# Fitting a helical minibinder to an Actinomadura sigma factor

An arginine stood out at this site, its long, positively charged side chain lying on a helix among leucine, methionine and tyrosine. It belonged to the target, a sigma-70 family RNA polymerase sigma factor from Actinomadura, possibly represented here by a single domain.

Target sequence: MRQDFLDFVDAEYALVVRFVMYTGASLADARDAAQHMALQGWRKVLDGVWDQVTNPPAWARTVALNHHRAQHRNDPGFPLGTSIDPPEPGPDHAELTGQARDLVTLLRSLDADCRSVFAFDLDGFSSADIAAALNITRRKVLDLRAKARRQLKRHPCITDITGRERRTTSG

Starting 75-residue binder: KFKKEFKKLKKDFQEAFVKFVGDDEEFYYVWIKFAIASILLWLFEDDDGGGDSEEIYKKQQKIFKKVYKEFQKYN

This is the structural model for those sequences.
């Protein structure tokens, strides 16, 4: 049980940080949320109930997301300008500054609920898992997913990458 | 097959995320590259109504390979 949890954290901690960043959090806030998740999981180990967690990857993301939301409850959009702006690039990362700015703009274009569904979807969770994790209906998950996809498909950052902007095959 | 390549890419990026978890600049840049690739996969996976899903798939593959090369050079 203890080693199973430690192996889980070794594999998943950085991915939970990545996940929380998809929801618009700064790296520092995402790390704080992942640390909170790790502490909650360790508490379950100490209580002898870690093996009762039926979906540890979904559980971890839910705990981290709930912590992040609780820390930022009244923030309609995170303090995105300075918190999510890319760090000054080193010599080998200079070309990534434009990509980082485009990605930040893209994330800011999504509603917070859409970002949460999007983040779970990127990590491959099912609609049922997402509905349970966010405490919403599967219908709401489907609606939010569809909304997020529409917003992303029309966004210039995405159309520039795919080349789909004006040249769509939709008739 | 694309699913096999994406699974390998996810595994290699997971190793990078773990490696750089204490390094803000490197973790952030790995996250940018992975986020771009993941978003494109996500859009392509559900784009059956577009009619050009094979073309989008090929562009997605090209982008994944470019991101993978940049990731390997990053070390």

All structures were predicted, and each effect came from comparing modelled interfaces rather than from measurement. Each variant was built on and judged against the parent, the best design up to that point. Replacements always refer to the binder.

## The middle of helix 2 and its neighbours

I36T increased predicted affinity. In the binder's helix 2, isoleucine had rested against target Q99, whereas the smaller, more polar threonine only grazed target L103. That hardly explained the gain. A slight resettling may have helped, since binder K59 gained a salt bridge to target E165 and binder L43 a backbone hydrogen bond to target K153. This variant became the parent.

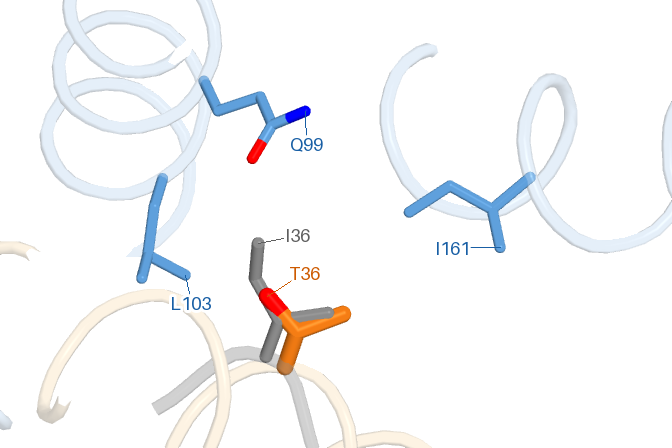
I36T near target Q99, L103 and I161, with the old side chain gray, the new one orange and target residues blue. Each close-up shows one of several predicted models, with close polar atoms joined by dashes; the text counts only contacts that most of the models share.

Q14D, W31F and G49A together ranked better. In helix 1, aspartate kept glutamine's contact with target L15 and added a salt bridge to the prominent arginine, R18. In helix 2, phenylalanine covered target R18, M21, Y22 and L103 as tryptophan had, losing only L107. Loop position 49 stayed clear of the target. Charge pairing was a plausible benefit, though no replacement was isolated. All three were carried forward.

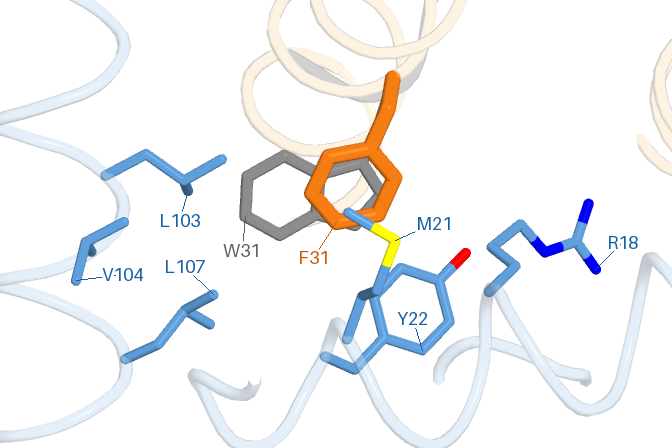
W31F among target R18, M21, Y22, L103 and L107.

Y29W left predicted affinity about level. Tyrosine in helix 2 had touched target L96; the broader tryptophan also reached P86, P87, T97 and A100. However, binder F31 lost target L103, and binder K33 lost its hydrogen bond to target Q99. Gains and losses may have cancelled, and the parent stayed.

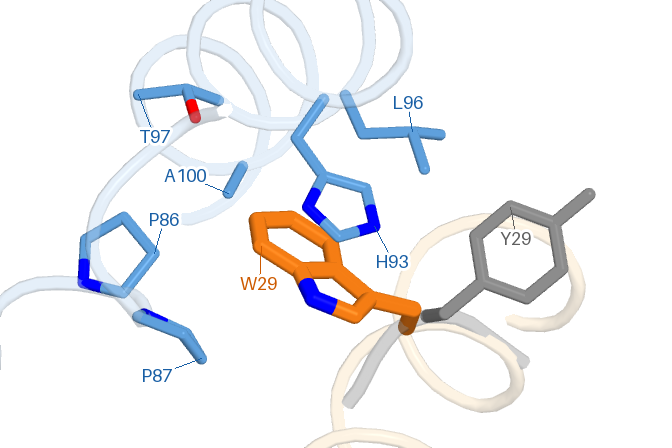
Y29W beside target P86, P87, L96, T97 and A100.

## Helix 1 and the target's arginine

D14K, T36N and G51N came out far behind in the prediction and were dropped. Lysine still touched target L15, but traded the salt bridge with R18 for one with E12. Asparagine 36 only brushed target Q99 and L103, and loop position 51 made no lasting contact. Placing a positive charge near the arginine was a likely cost, although the other replacements could have contributed.

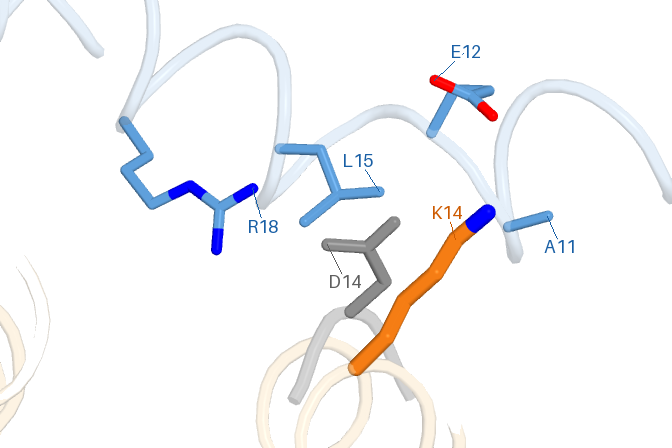
D14K near target E12, L15 and R18.

The combination of D14L, F17M and Q60E sharply decreased predicted affinity and was also set aside. Leucine kept target L15 but could not pair with R18's charge. Methionine 17 still lay against that arginine, without phenylalanine's flat ring, while position 60 in helix 3 remained off the interface. Both variants that removed binder D14 had fared poorly, suggesting, without proving, that its salt bridge mattered.

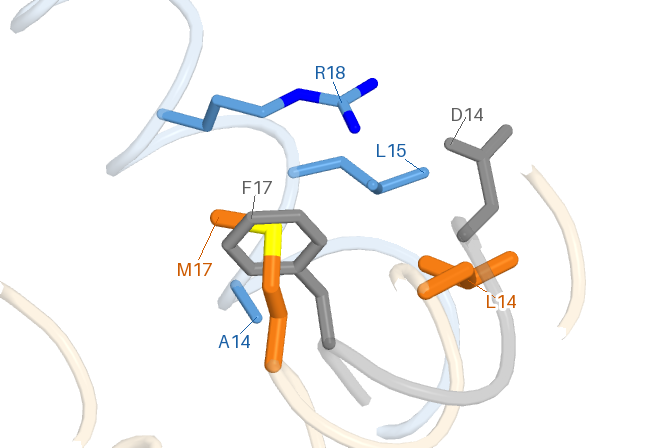
F17M and D14L beside target A14, L15 and R18.

## Along helix 2 and the loop beyond it

With E25Y, I32L and I39V, the design ranked about the same, so the parent was retained. Tyrosine 25 lay against target P87 and P89, where glutamate had only skimmed P89. Position 32 kept target A100 and exchanged Q99 for L96 and L103. The shorter valine 39 held target F118 but lost L106. Hydrophobic contact was redistributed without evident benefit.

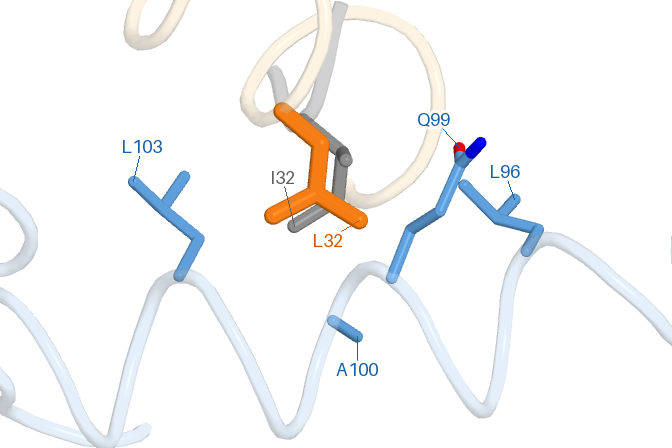
I32L among target L96, Q99, A100 and L103.

D52S made no appreciable difference to predicted binding and was not kept. The loop aspartate had no stable partner, and serine made only glancing contact with target E165, consistent with a peripheral position.

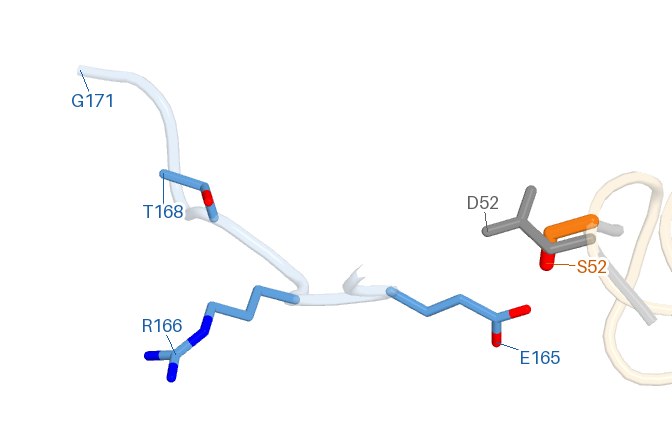
D52S near target E165, R166 and T168.

Y28M, F34A and W42F, all in helix 2, were together predicted to diminish binding. Methionine 28 kept target M21 and reached L27 and I84, but left P86 and P87, whose proline rings suit an aromatic partner. Alanine 34 no longer reached target R18. Phenylalanine 42 occupied tryptophan's pocket of target F118, D121, L122, A148, R149 and L152, but lacked the ring NH to hydrogen-bond with D121. Any of these losses could have mattered, and the parent stood.

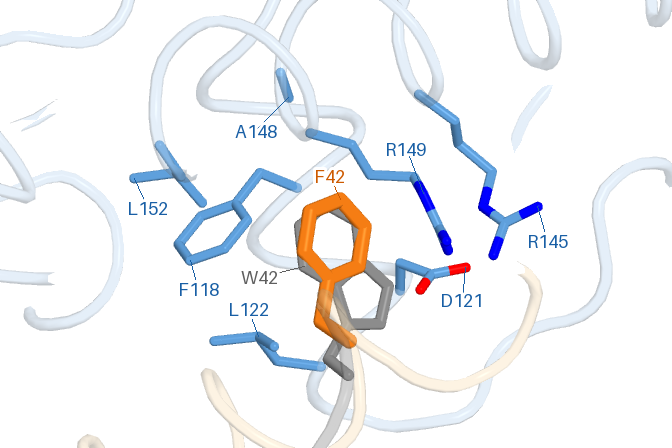
W42F among target F118, D121, L122, A148, R149 and L152.

## The hydrophobic face and its rim

A variant carrying F17V, F31Q and T36L was expected to be a much weaker binder and was discarded. Valine 17 left target R18 for A14 and L15. Glutamine 31 kept R18 but lost target M21, Y22 and L103, a surface better suited to a nonpolar ring. Leucine 36 made fuller contact with target L103 than threonine had. Removing both rings near the arginine may have outweighed that gain.

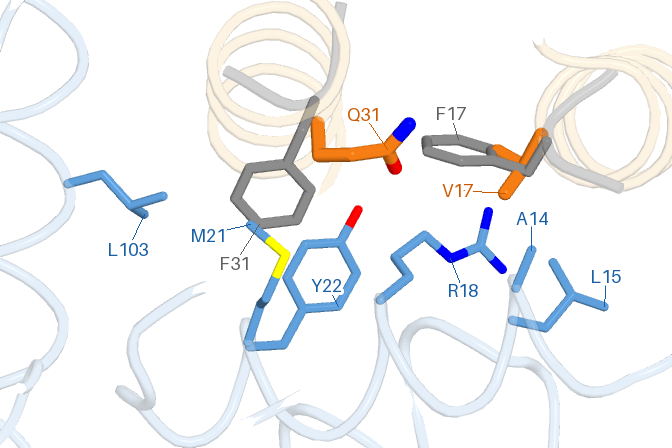
F31Q and F17V near target A14, L15, R18, M21, Y22 and L103.

After E55Q, predicted affinity was essentially unchanged, as was the choice of parent. This helix 3 position went from no regular contact to touching target T169, near the end of that chain, which apparently offered little.

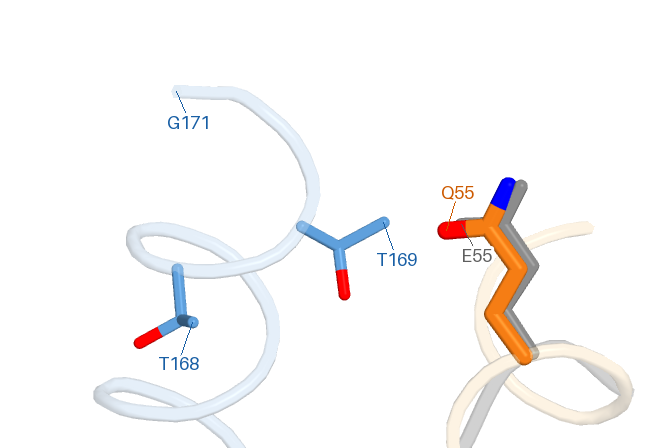
E55Q beside target T168, T169 and G171.

I32V, L40K and G50D were jointly predicted to boost binding. Valine 32 kept target A100 and swapped Q99 for L96 and L103. Farther along helix 2, leucine 40 had touched target I158 and I161; lysine instead lay along T162 and hydrogen-bonded to its backbone, while binder T36 picked up target I161. Loop position 50 remained unengaged. Leucine 32 had reached the same partners in a variant with no gain, so those contacts alone seemed an insufficient explanation. All three replacements entered the parent.

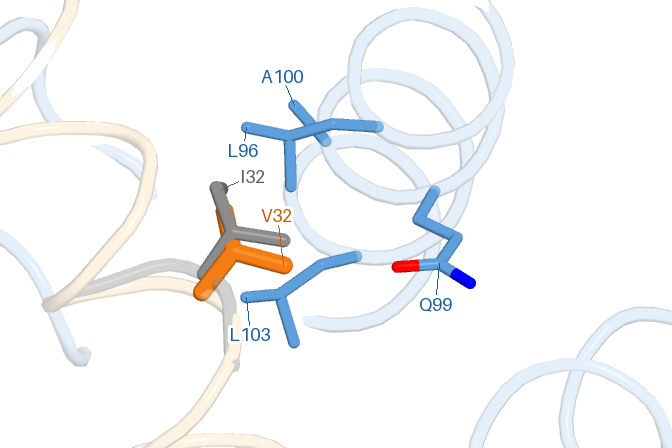
I32V among target L96, Q99, A100 and L103.

## The start of helix 2 and adjoining helix 1

F27Y, Y28R and F34P ranked much worse and were not adopted. Position 27 moved from target L27 to M21. Arginine 28 touched only target L96, abandoning tyrosine's contacts with M21, L27, P86 and P87. Proline 34 lost target R18 and, lacking a backbone NH, may have distorted the helix. Binder D24 also lost its salt bridge to target R31, suggesting that this end of the helix had shifted.

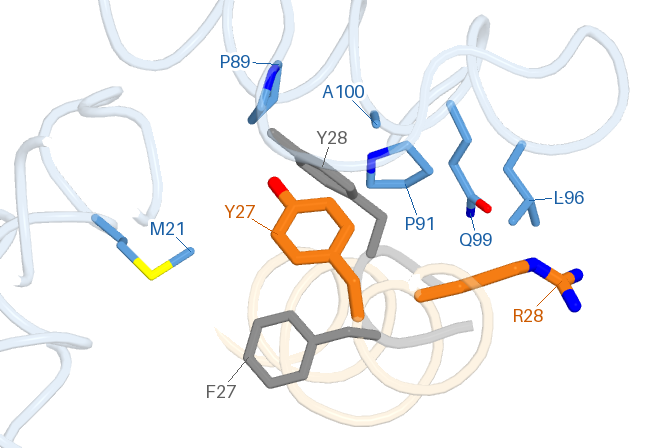
Y28R and F27Y near target M21, P89 and L96, with the old binder laid onto the new pose.

Predicted affinity under K10N, E25K and F27Y fell steeply, leaving the parent in place. In helix 1, asparagine 10 lost lysine's hydrogen bond to the target D123 backbone. Lysine 25 touched target P87, giving up glutamate's P89 contact and hydrogen bond to the G90 backbone. Tyrosine 27 kept target L27, added V17 and M21, and hydrogen-bonded to the backbone of A14 and R18. Despite those additions, both variants containing F27Y fared badly; perhaps the hydroxyl crowded the site, though it was never tested alone.

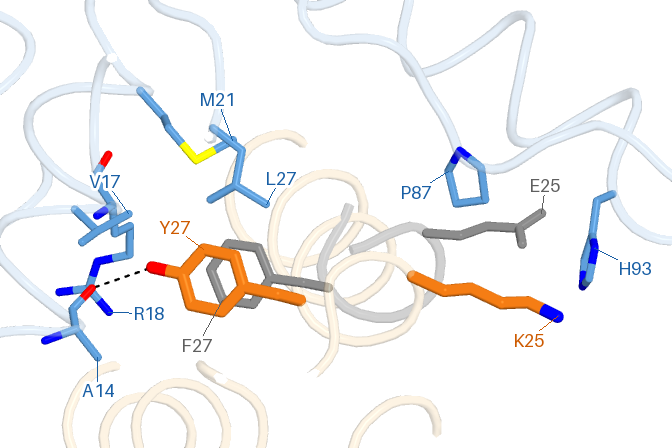
F27Y and E25K near target A14, V17, R18, M21, L27 and P87.

V18I alone came out far behind in the prediction and was rejected. Valine in helix 1 had sat against target L15; isoleucine met A11 instead, and binder V21 gained contacts with target Y13, A14 and R31. One added methylene apparently changed how the helix sat, implying little spare room.

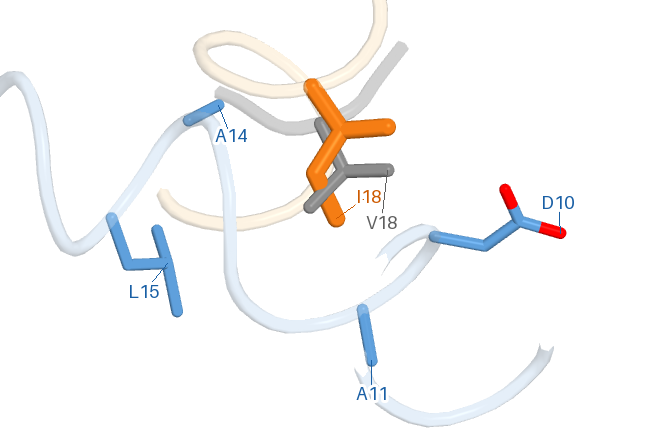
V18I among target D10, A11, A14 and L15.

## The far end of helix 2

K33R, K40F and D47N yielded what was expected to be a weaker binder, and were not retained. Arginine 33 leaned on target L96, where lysine had brushed Q99. Phenylalanine 40 touched target I158 and I161, as leucine once had, but lost the hydrogen bond to T162. Asparagine 47 stayed beside target K153 without aspartate's salt bridge. The lost polar interactions plausibly outweighed the added hydrophobic contact.

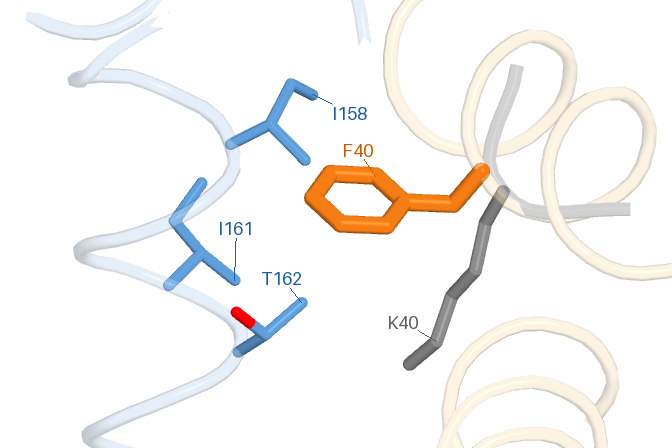
K40F beside target I158, I161 and T162.

## What this target wants from a binder

The best design carried Q14D, W31F, I32V, I36T, L40K, G49A and G50D. It ranked far better than the start, with a confidently predicted interface.

Final sequence: KFKKEFKKLKKDFDEAFVKFVGDDEEFYYVFVKFATASIKLWLFEDDDADGDSEEIYKKQQKIFKKVYKEFQKYN

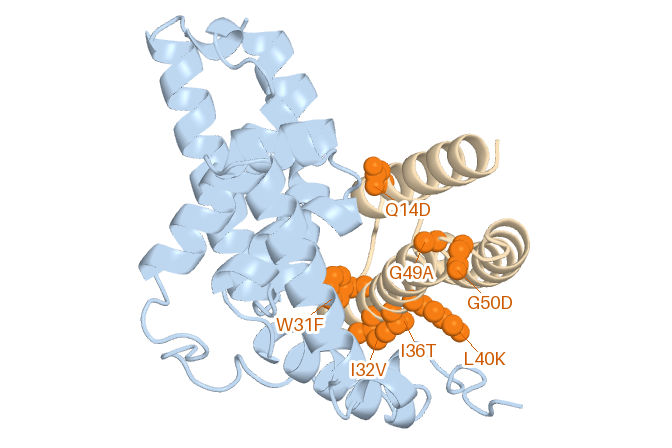
The final complex, with the target pale blue, the binder pale orange and side chains differing from the start as orange spheres.

The predictions favored surrounding target R18 with an acid at binder position 14 and aromatic rings at 17, 31 and 34, with F31 also covering target M21 and Y22. Binder Y28 met the target's proline-rich loop, while W42 filled the pocket around target F118 and hydrogen-bonded to D121. Compact side chains suited the rest of this face: valine at 18 and 32, threonine at 36.

Around the edges, the favored design paired binder D24, D46 and D47 with target R31, R149 and K153, respectively, and used binder K10, E25 and K40 to bond to the target's backbone.

The predictions argued against enlarging binder V18 and, less directly because replacements came in groups, against removing D14, stripping the aromatic rings, adding a hydroxyl at 27 or putting proline in helix 2. Extra contact at binder positions 29, 52 and 55 brought no predicted benefit.